Reading a Nanobody Interface Through Paired Mutations

The target is a BON domain-containing protein from Spirosoma.

Target sequence, numbered from its first residue: MNSIPDEEQLKKNVEDRIREAILAIEPDAQVTVSVDMRTGKVVVEGADDDLVNRAIDSIPSSDSSDE

Starting nanobody, the first template, also numbered sequentially from its first residue: QVQLVESGGGLVQAGGSLRLSCAVSGRDKRPGNMGWFRQAPGKEREFVATIQRILDFKLYADSVKGRFTISRDTAKNMVFLQMNSLKIEDTALYYCAVFRPWGRPNDDEDGDLDYWGQGTQVTVSS

In silico complex, binder last:
Amino acid sequence: MNSIPDEEQLKKNVEDRIREAILAIEPDAQVTVSVDMRTGKVVVEGADDDLVNRAIDSIPSSDSSDE
Amino acid sequence: QVQLVESGGGLVQAGGSLRLSCAVSGRDKRPGNMGWFRQAPGKEREFVATIQRILDFKLYADSVKGRFTISRDTAKNMVFLQMNSLKIEDTALYYCAVFRPWGRPNDDEDGDLDYWGQGTQVTVSS
């Protein structure tokens, strides 16, 4: 059984997913996305609020987590 | 405007378990990040666990890893904290919070969390 994925890899996966979503809307964006592992905050720089909101809204949520 | 209603706190012996629940309601029910924070008397409020909207990524404070589990039920707009192997040091007022899934560096200080519950008391006795 694979053990728990490395937290740093999960952090990177979240960061990359958000950055990819932003670049899908605005390919020329120069964005930095980081997850603060101590607080769970996601910090985005280099894109305005509307772009980030639109990008994150485009990412499918775990709506089917109602198991 | 969002409302948070916490439940599940109480008195429990060390080594025992409790499950905290938080129901989130309001006009705009778009899923955000959700989390649990706690504050013991005379201490600063501390992060306990969050579940991210993105990939359901779960983060835990080192002090609770392996003992606490955060989960959510998106259909019911609820977030839970299963607390096992409770220690006296876990005694605190536990707050549920909902916050937008992203922020800026130096965003409105530590209070950039959008909504908080009133807190539910967890007391662990020996």
């Amino acid at each position: 059984m694979n053990s728990i994925p490395d937290e740093e890899q999960l952090k990177k996966n979240v960061e990359d997913r958000i950055r990819e979503a932003i670049l899908a809307i605005e390919p020329d964006a120069q964005v930095t996305v980081s997850v603060d592992m101590r607080t769970g905050k996601v910090v985005v720089e280099g894109a305005d609020d509307d772009l980030v909101n639109r990008a994150i809204d485009s990412i499918p949520s775990s709506d089917s987590s109602d198991e | 405007q969002v409302q948070l209603v916490e439940s599940g706190g109480g008195l429990v012996q060390a080594g025992g378990s409790l499950r905290l629940s938080c129901a989130v309601s309001g006009r705009d029910k778009r899923p955000g990040n959700m989390g649990w924070f706690r504050q013991a008397p005379g201490k600063e409020r501390e992060f306990v666990a969050t579940i991210q909207r993105i990939l359901d990524f779960k983060l835990y404070a080192d002090s609770v890893k392996g003992r606490f589990t955060i989960s959510r039920d998106t259909a019911k707009n609820m977030v839970f904290l299963q607390m096992n192997s409770l220690k006296i040091e876990d005694t605190a007022l536990y707050y549920c919070a909902v916050f937008r899934p992203w922020g800026r560096p130096n965003d409105d200080e530590d209070g950039d969390l959008d909504y908080w519950g009133q807190g539910t008391q967890v007391t662990v006795s020996s």

Every structure and every effect on binding described here was computed by a prediction model, not measured, and real binding may differ.

Trial 1. Two mutations were made in the binder's CDR2: Q52→G and L55→Y. As long as both were included, the binder was predicted to track the template closely, and the template was kept. In the template, Q52 used its side chain to hydrogen-bond to the backbone of the target's G40, and L55 lay against N13 and V14 on a target helix. G52 had no lasting contact. Y55 kept both of L55's neighbors and reached R17 as well, while the binder's R53 came to rest against S61. The larger tyrosine may have offset the lost hydrogen bond.

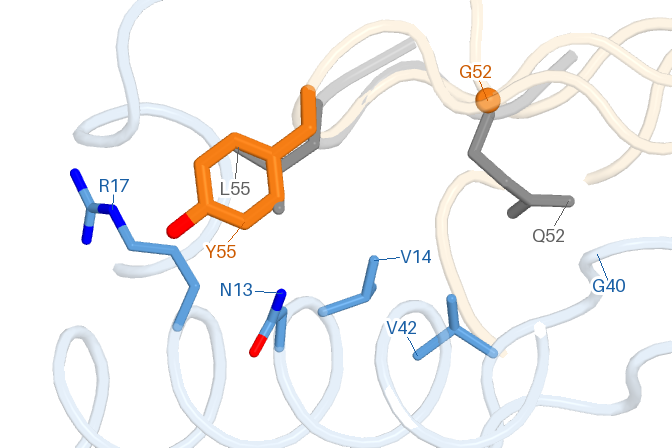
Close-up of L55→Y and Q52→G, with target residues N13, V14, R17, G40 and V42; the old side chains are gray, the new ones orange and the target's residues blue. Only one of the repeated predictions is pictured each time, with dashes for its possible hydrogen bonds; the text follows the consensus of the predictions, so the two can differ.

Trial 2. The mutations were L59→Q, at the end of CDR2, and P101→S, in CDR3. The predicted affinity of the double variant, set against the template, came out behind, so the template stayed. L59 had rested on the target's M37, and P101 on I56, both nonpolar partners. The model gave no reliable placement for the variant, so its new contacts cannot be read. Polar side chains probably suited these nonpolar neighbors less well, but the trial does not show which mutation mattered more.

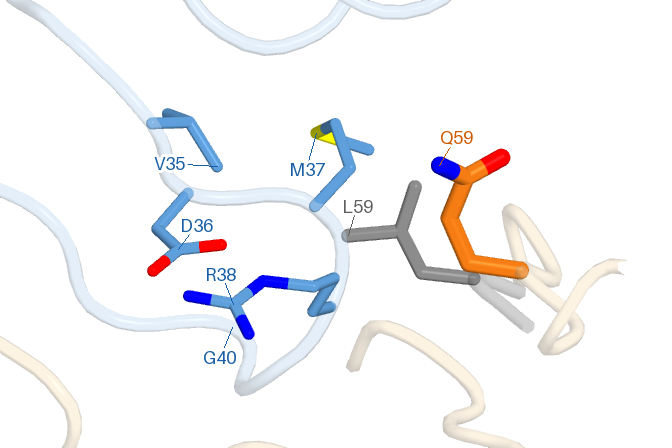
Close-up of L59→Q, with target residues V35, D36, M37, R38 and G40.

Trial 3. D56→K in CDR2 was combined with R104→S in CDR3. The predicted interaction between the target and this variant suffered, and the template was retained. D56 had only grazed the target's S62. R104 had been much busier: its side chain hydrogen-bonded to the backbone of V44 and A47 and formed a salt bridge with D49. The variant's pose was too uncertain to show what replaced these contacts. Serine is short and uncharged, so it could not have restored the salt bridge, which may account for part of the loss.

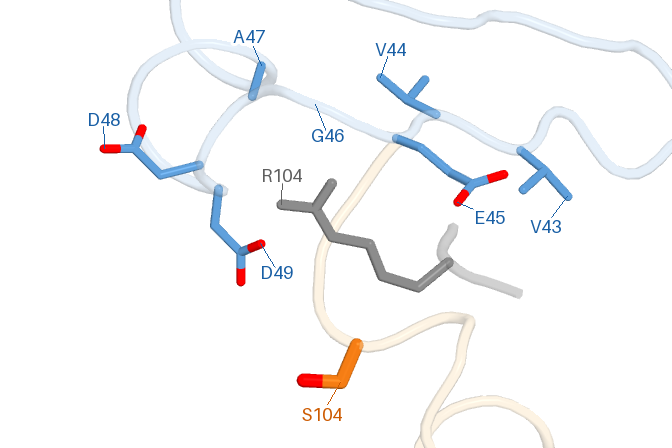
Close-up of R104→S, the variant laid onto the earlier design's pose, with target residues V43, V44, E45, G46, A47, D48 and D49.

Trial 4. I54→F in CDR2 was tested with E109→Q in CDR3. Regarding the target, this variant was predicted to be as good a binder as the template, which was not replaced. I54 had sat among V14, R17, I18 and I59. F54 kept I18 and I59, gave up V14 and R17, and gained I56. E109 had made only marginal contact with K41, and Q109 made none that lasted. A few contacts by F47, R53 and F57 also disappeared. Phenylalanine is nonpolar like isoleucine, which may be why the exchange was tolerated.

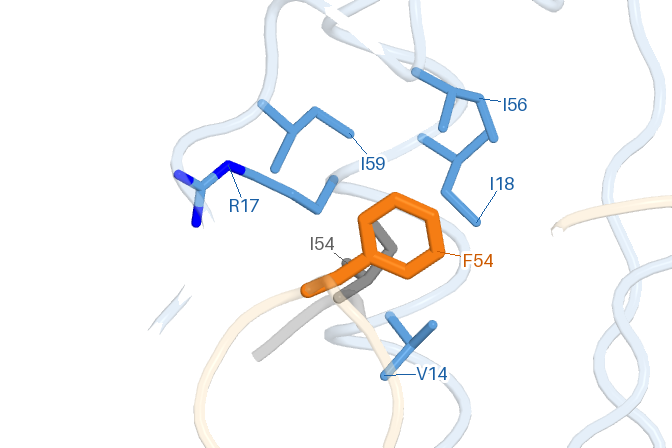
Close-up of I54→F, with target residues V14, R17, I18, I56 and I59.

Trial 5. Two neighbors in CDR3 were changed together: G103→P and R104→Y. Under these mutations, predicted affinity for the target went down, and the template remained in place. G103 had paired backbone to backbone with V42 and V44 on a target strand, while R104 had contributed its hydrogen bonds to V44 and A47 and its salt bridge with D49. No trustworthy pose emerged for the variant. Proline is poorly suited to backbone hydrogen bonding, a likely handicap at position 103, though the change at 104 may have contributed too.

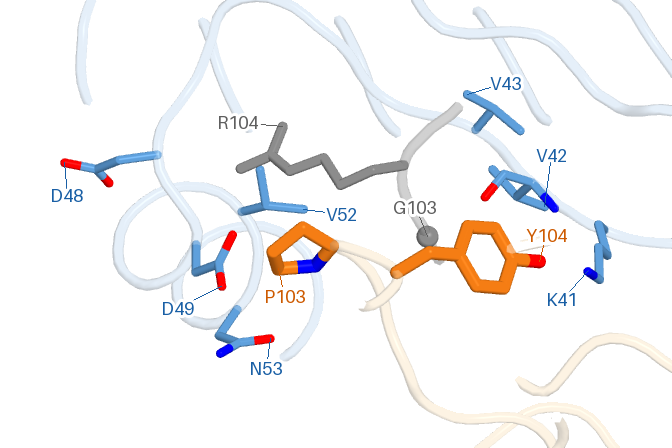
Close-up of R104→Y and G103→P, the variant laid onto the earlier design's pose, with target residues K41, V42, V43, D48, D49, V52 and N53.

Trial 6. R53→P in CDR2 was paired with W102→Y in CDR3. Together they were predicted to make the binder bind the target worse, and the template was kept. R53 had lain against I56, with its side chain hydrogen-bonding to the backbone of I56 and I59. W102 had been surrounded by V44, D49, V52, N53 and I56, and also hydrogen-bonded to N53. The variant's placement was not dependable. Proline cannot supply the side-chain hydrogen bonds of arginine, one plausible reason for the decline, but the share due to W102→Y is unknown.

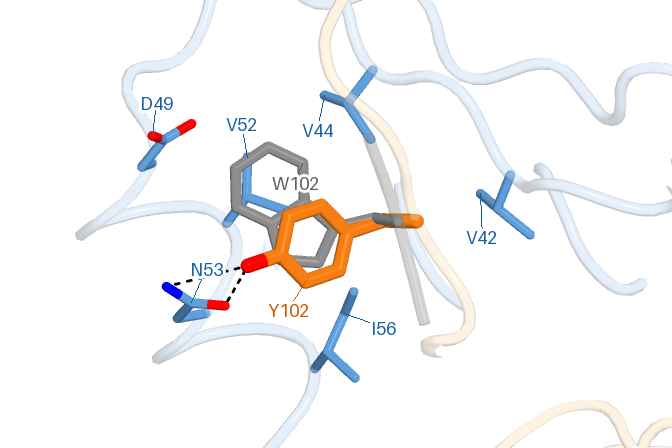
Close-up of W102→Y, with target residues V42, V44, D49, V52, N53 and I56.

Trial 7. R30→N in CDR1 was joined to F99→R in CDR3. As long as both were included, the binder was predicted to track the template closely, so no replacement was made. R30 had formed a salt bridge with the target's D57, whereas N30 held the same residue through a hydrogen bond. F99 had lacked a lasting contact, and R99 used its side chain to hydrogen-bond to the backbone of T39. The new contact at 99 may have compensated for the lost charge pairing at 30.

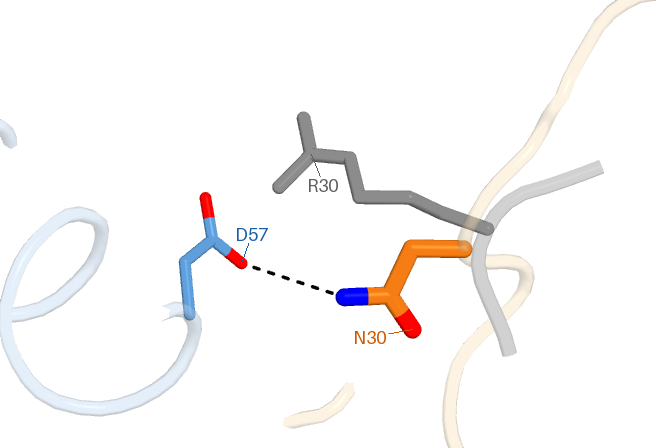
Close-up of R30→N, with target residue D57.

Trial 8. I54→W in CDR2 was made along with P101→I in CDR3. The predicted affinity of this variant, set against the template, came out behind, and the template carried on. I54 had occupied a patch formed by V14, R17, I18 and I59, and P101 had rested on I56. The model could not place the variant with confidence. Tryptophan is larger than the phenylalanine tolerated here in Trial 4, so size may have been the difficulty. P101→I was changed at the same time, however, and could also have been responsible.

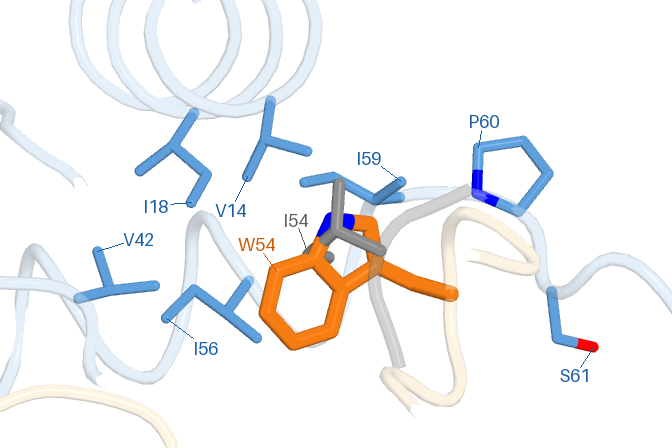
Close-up of I54→W, with target residues V14, I18, V42, I56, I59, P60 and S61.

Trial 9. Both mutations fell among the acidic residues of CDR3: E109→K and D112→N. The predicted interaction between the target and the variant was unaffected, and the template was left unchanged. E109 had only brushed K41, and D112 had no durable contact. Neither K109 nor N112 established one, although the framework residue T74 settled against D63. Side chains with so little contact probably had little to lose, even when, as at 109, the charge was reversed.

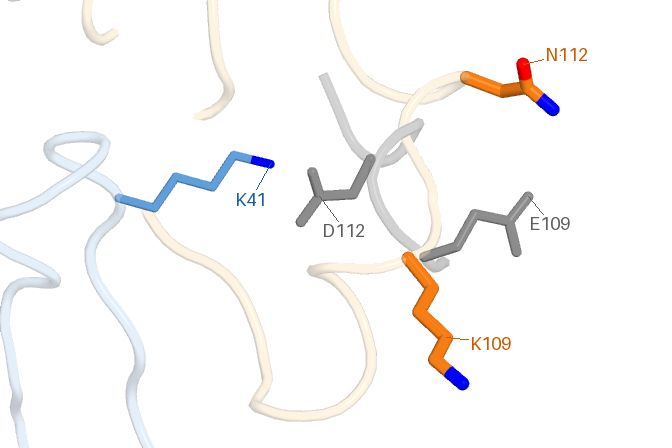
Close-up of E109→K and D112→N, with target residue K41.

Trial 10. P31→T in CDR1 was combined with W102→R in CDR3. Regarding the target, this variant was predicted to be as good a binder as the template, which was kept. The binder shifted its pose. R102 gave up tryptophan's contacts, paired backbone to backbone with V42 and V44, and lay against V43, despite sitting close to the like-charged K41. Position 31 touched nothing lastingly before or after. Contacts from F47, Q52 and K65 were lost, while P101, G103 and R104 gained new ones. The new backbone pairing may have offset the loss of the tryptophan.

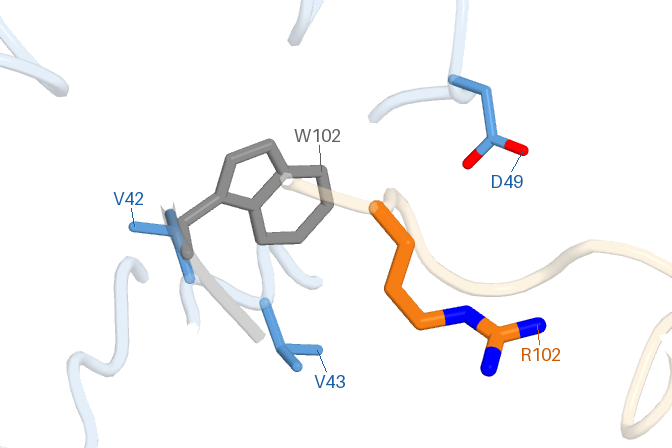
Close-up of W102→R, the old binder laid onto the new pose, with target residues V42, V43 and D49.

Trial 11. F57→S in CDR2 was tested with R104→Y in CDR3. Under these mutations, predicted affinity for the target held steady, and the template stayed. F57 had covered L10, K11 and V14 on the target's helix; S57 made only slight contact with V14 and M37. Y104 lost arginine's hydrogen bonds and salt bridge and merely skimmed N53. The pose moved, with Q52 turning from G40 to M37 and T50 reaching R38. These rearrangements may have helped, but the contacts do not fully explain why so much could be lost without a penalty.

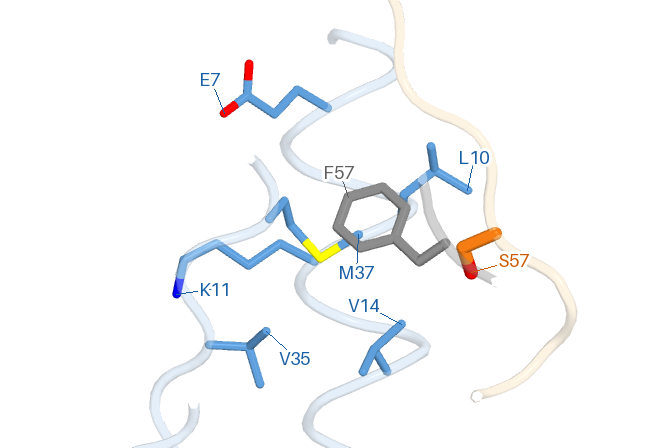
Close-up of F57→S, with target residues E7, L10, K11, V14, V35 and M37.

Trial 12. R30→Y in CDR1 was paired with F99→Q in CDR3. Together they were predicted to make the binder bind the target better, and this variant became the template. Y30 did not replace R30's salt bridge with D57 and had no lasting contact of its own. Q99 just touched K41. Elsewhere, F47 came against G40, S71 against D66, and R72 formed a backbone-to-backbone hydrogen bond with D66. The mutated side chains themselves do not explain the gain, and neither can be credited separately.

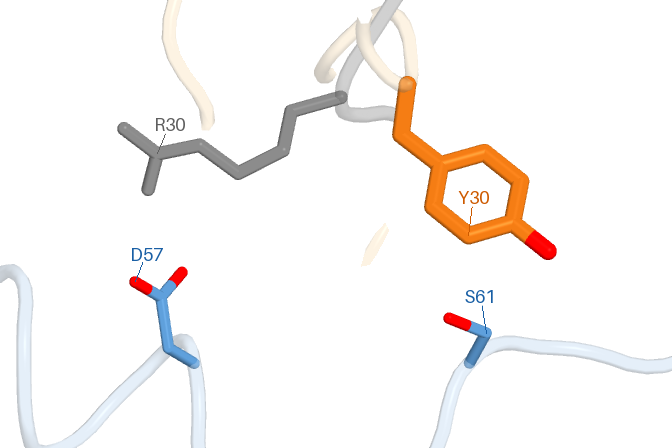
Close-up of R30→Y, with target residues D57 and S61.

Trial 13. F57→S in CDR2 was combined with W102→A in CDR3. As long as both were included, the binder was predicted to underperform the template, which was retained. S57 only grazed L10, V14 and M37. W102 had filled a site formed by V44, D49, V52 and I56 and hydrogen-bonded to N53; A102 barely met D49 and N53. The pose shifted, F47 lost its contacts with T39 and G40, and N33 and Q52 formed new hydrogen bonds. Alanine is far smaller than tryptophan and probably left much of that site unfilled.

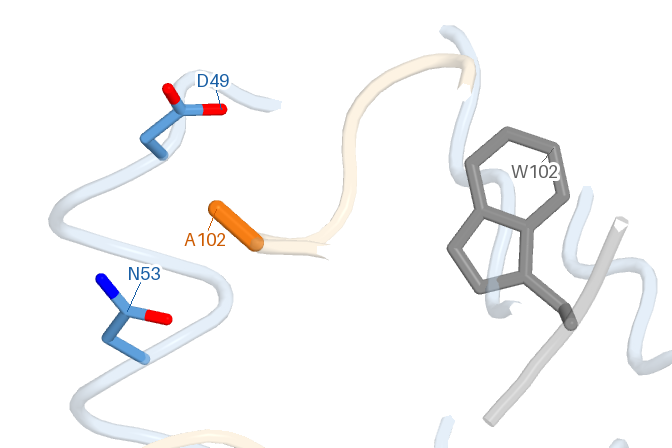
Close-up of W102→A, the old binder laid onto the new pose, with target residues D49 and N53.

Trial 14. Y30→D in CDR1 was joined to F57→S in CDR2. The predicted affinity of this variant, set against the template, came out ahead, and it became the new template. Neither Y30 nor D30 had a lasting target contact. F57 had covered L10, K11 and V14, whereas S57 only touched L10 and V14 lightly. Away from the mutations, R19 formed a salt bridge with E67, F37 lay against T39, and F47 reached M37, while L59 lost G40. The direct contacts at 30 and 57 do not explain the improvement, and its source cannot be divided between them.

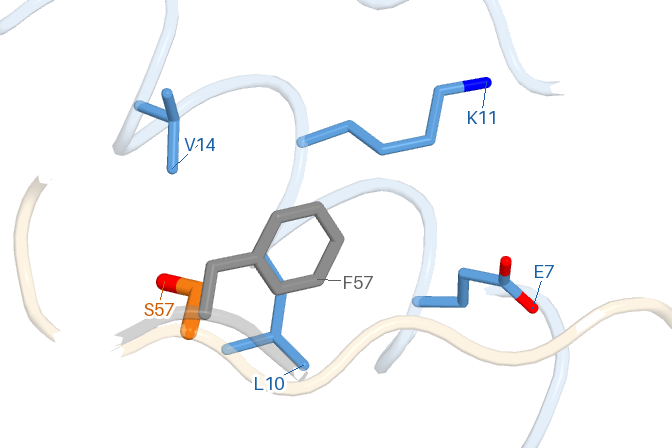
Close-up of F57→S, with target residues E7, L10, K11 and V14.

Trial 15. Two CDR3 positions were changed: G103→Y and P105→S. The predicted interaction between the target and the variant suffered badly, and the template was kept. Y103 gained many neighbors, including V44, D48, D49 and V52, and its side chain hydrogen-bonded to the backbone of V44 and A47. It nevertheless lost glycine's backbone pairing with V42 and V44. S105 only skimmed residues near those P105 had covered, V43 and E45. The pose shifted, costing the contacts of R19 and F37. Tyrosine's bulk may have displaced the loop, though P105→S could have contributed.

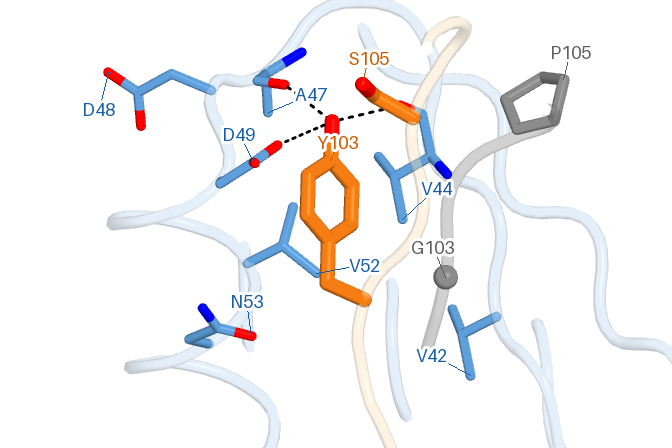
Close-up of G103→Y and P105→S, with target residues V42, V44, A47, D48, D49, V52 and N53.

Trial 16. The neighboring CDR3 mutations W102→A and G103→T were made together. Regarding the target, this variant was predicted to be a much worse binder than the template, which remained. A102 took over the backbone pairing with V42 and V44 that G103 had made, while T103 hydrogen-bonded to D49 and lay against D49 and V52. The pose shifted, and F47 and Q52 lost their contacts with G40. Backbone pairing alone evidently did not rescue the model's estimate; the loss of tryptophan's large surface is a likely factor, with the change at 103 a possible second.

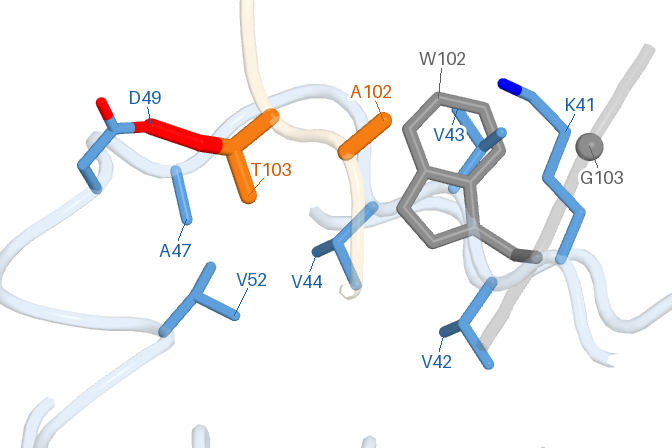
Close-up of W102→A and G103→T, the old binder laid onto the new pose, with target residues K41, V42, V43, V44, A47, D49 and V52.

Trial 17. P31→R in CDR1 was combined with W102→A in CDR3. Under these mutations, predicted affinity for the target went down sharply, and the template was not replaced. R31 gained a salt bridge with D57, where P31 had made no lasting contact. A102, however, only brushed V42, V44 and V52. Q52 lost its hydrogen bond to G40, T74 its contact with D63, and R104 its hydrogen bond to V44. The new charge pairing probably could not make up for the loss of tryptophan's large aromatic side chain.

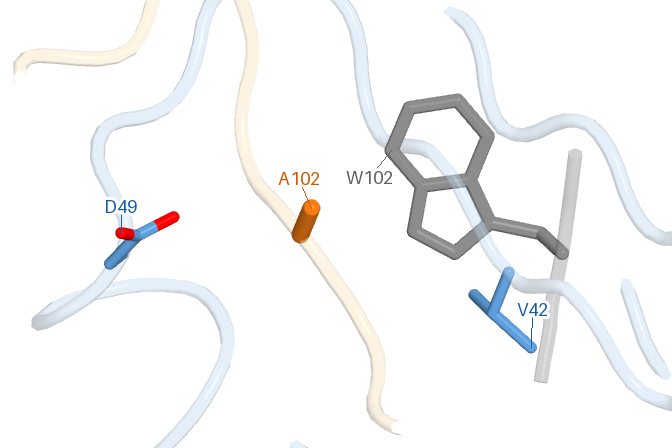
Close-up of W102→A, the old binder laid onto the new pose, with target residues V42 and D49.

The best design overall was the variant from Trial 14, which carries R30→D, F57→S and F99→Q relative to the start. It was predicted to bind far better than the starting nanobody, with moderate confidence in its interface.

Final design: QVQLVESGGGLVQAGGSLRLSCAVSGRDKDPGNMGWFRQAPGKEREFVATIQRILDSKLYADSVKGRFTISRDTAKNMVFLQMNSLKIEDTALYYCAVQRPWGRPNDDEDGDLDYWGQGTQVTVSS

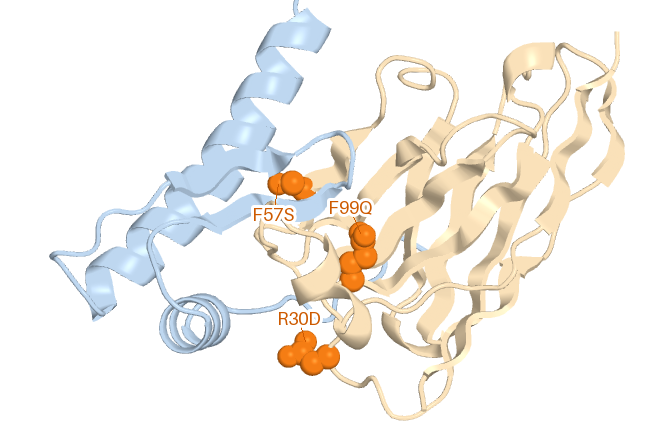
The whole final complex, with the target pale blue, the binder pale orange and the side chains that differ from the start shown as orange spheres.

What this target wants from a binder

The predictions favor a CDR3 that sets a large aromatic side chain at 102 among V44, D49, V52 and I56. Alanine there fell behind in every pairing tried, and tyrosine did so in its one pairing. Arginine held even, but only with a shifted pose. At 103, glycine suits the backbone pairing with V42 and V44; proline, tyrosine and threonine all accompanied losses, though never alone. Arginine at 104 matches D49 by charge, yet its replacement by tyrosine was once tolerated, so it appears helpful rather than indispensable.

In CDR2, position 54 favors a nonpolar side chain of moderate size against V14, I18 and I59: phenylalanine was accepted, while tryptophan came with a loss. Position 55 can be leucine or tyrosine. Position 57 does not need its phenylalanine, and serine is part of the best design. Leucine at 59 and proline at 101 are best kept, with the caution that neither was tested alone.

The target's acidic tail favors basic partners: in the final model, R19 pairs with E67 and K58 with D66, while K65 pairs with E7 on a helix. Position 30 needs no positive charge, since aspartate serves there in the best design. The main things to avoid are shrinking the side chain at 102, replacing glycine at 103, and expecting one new salt bridge to repay the loss of a large buried contact.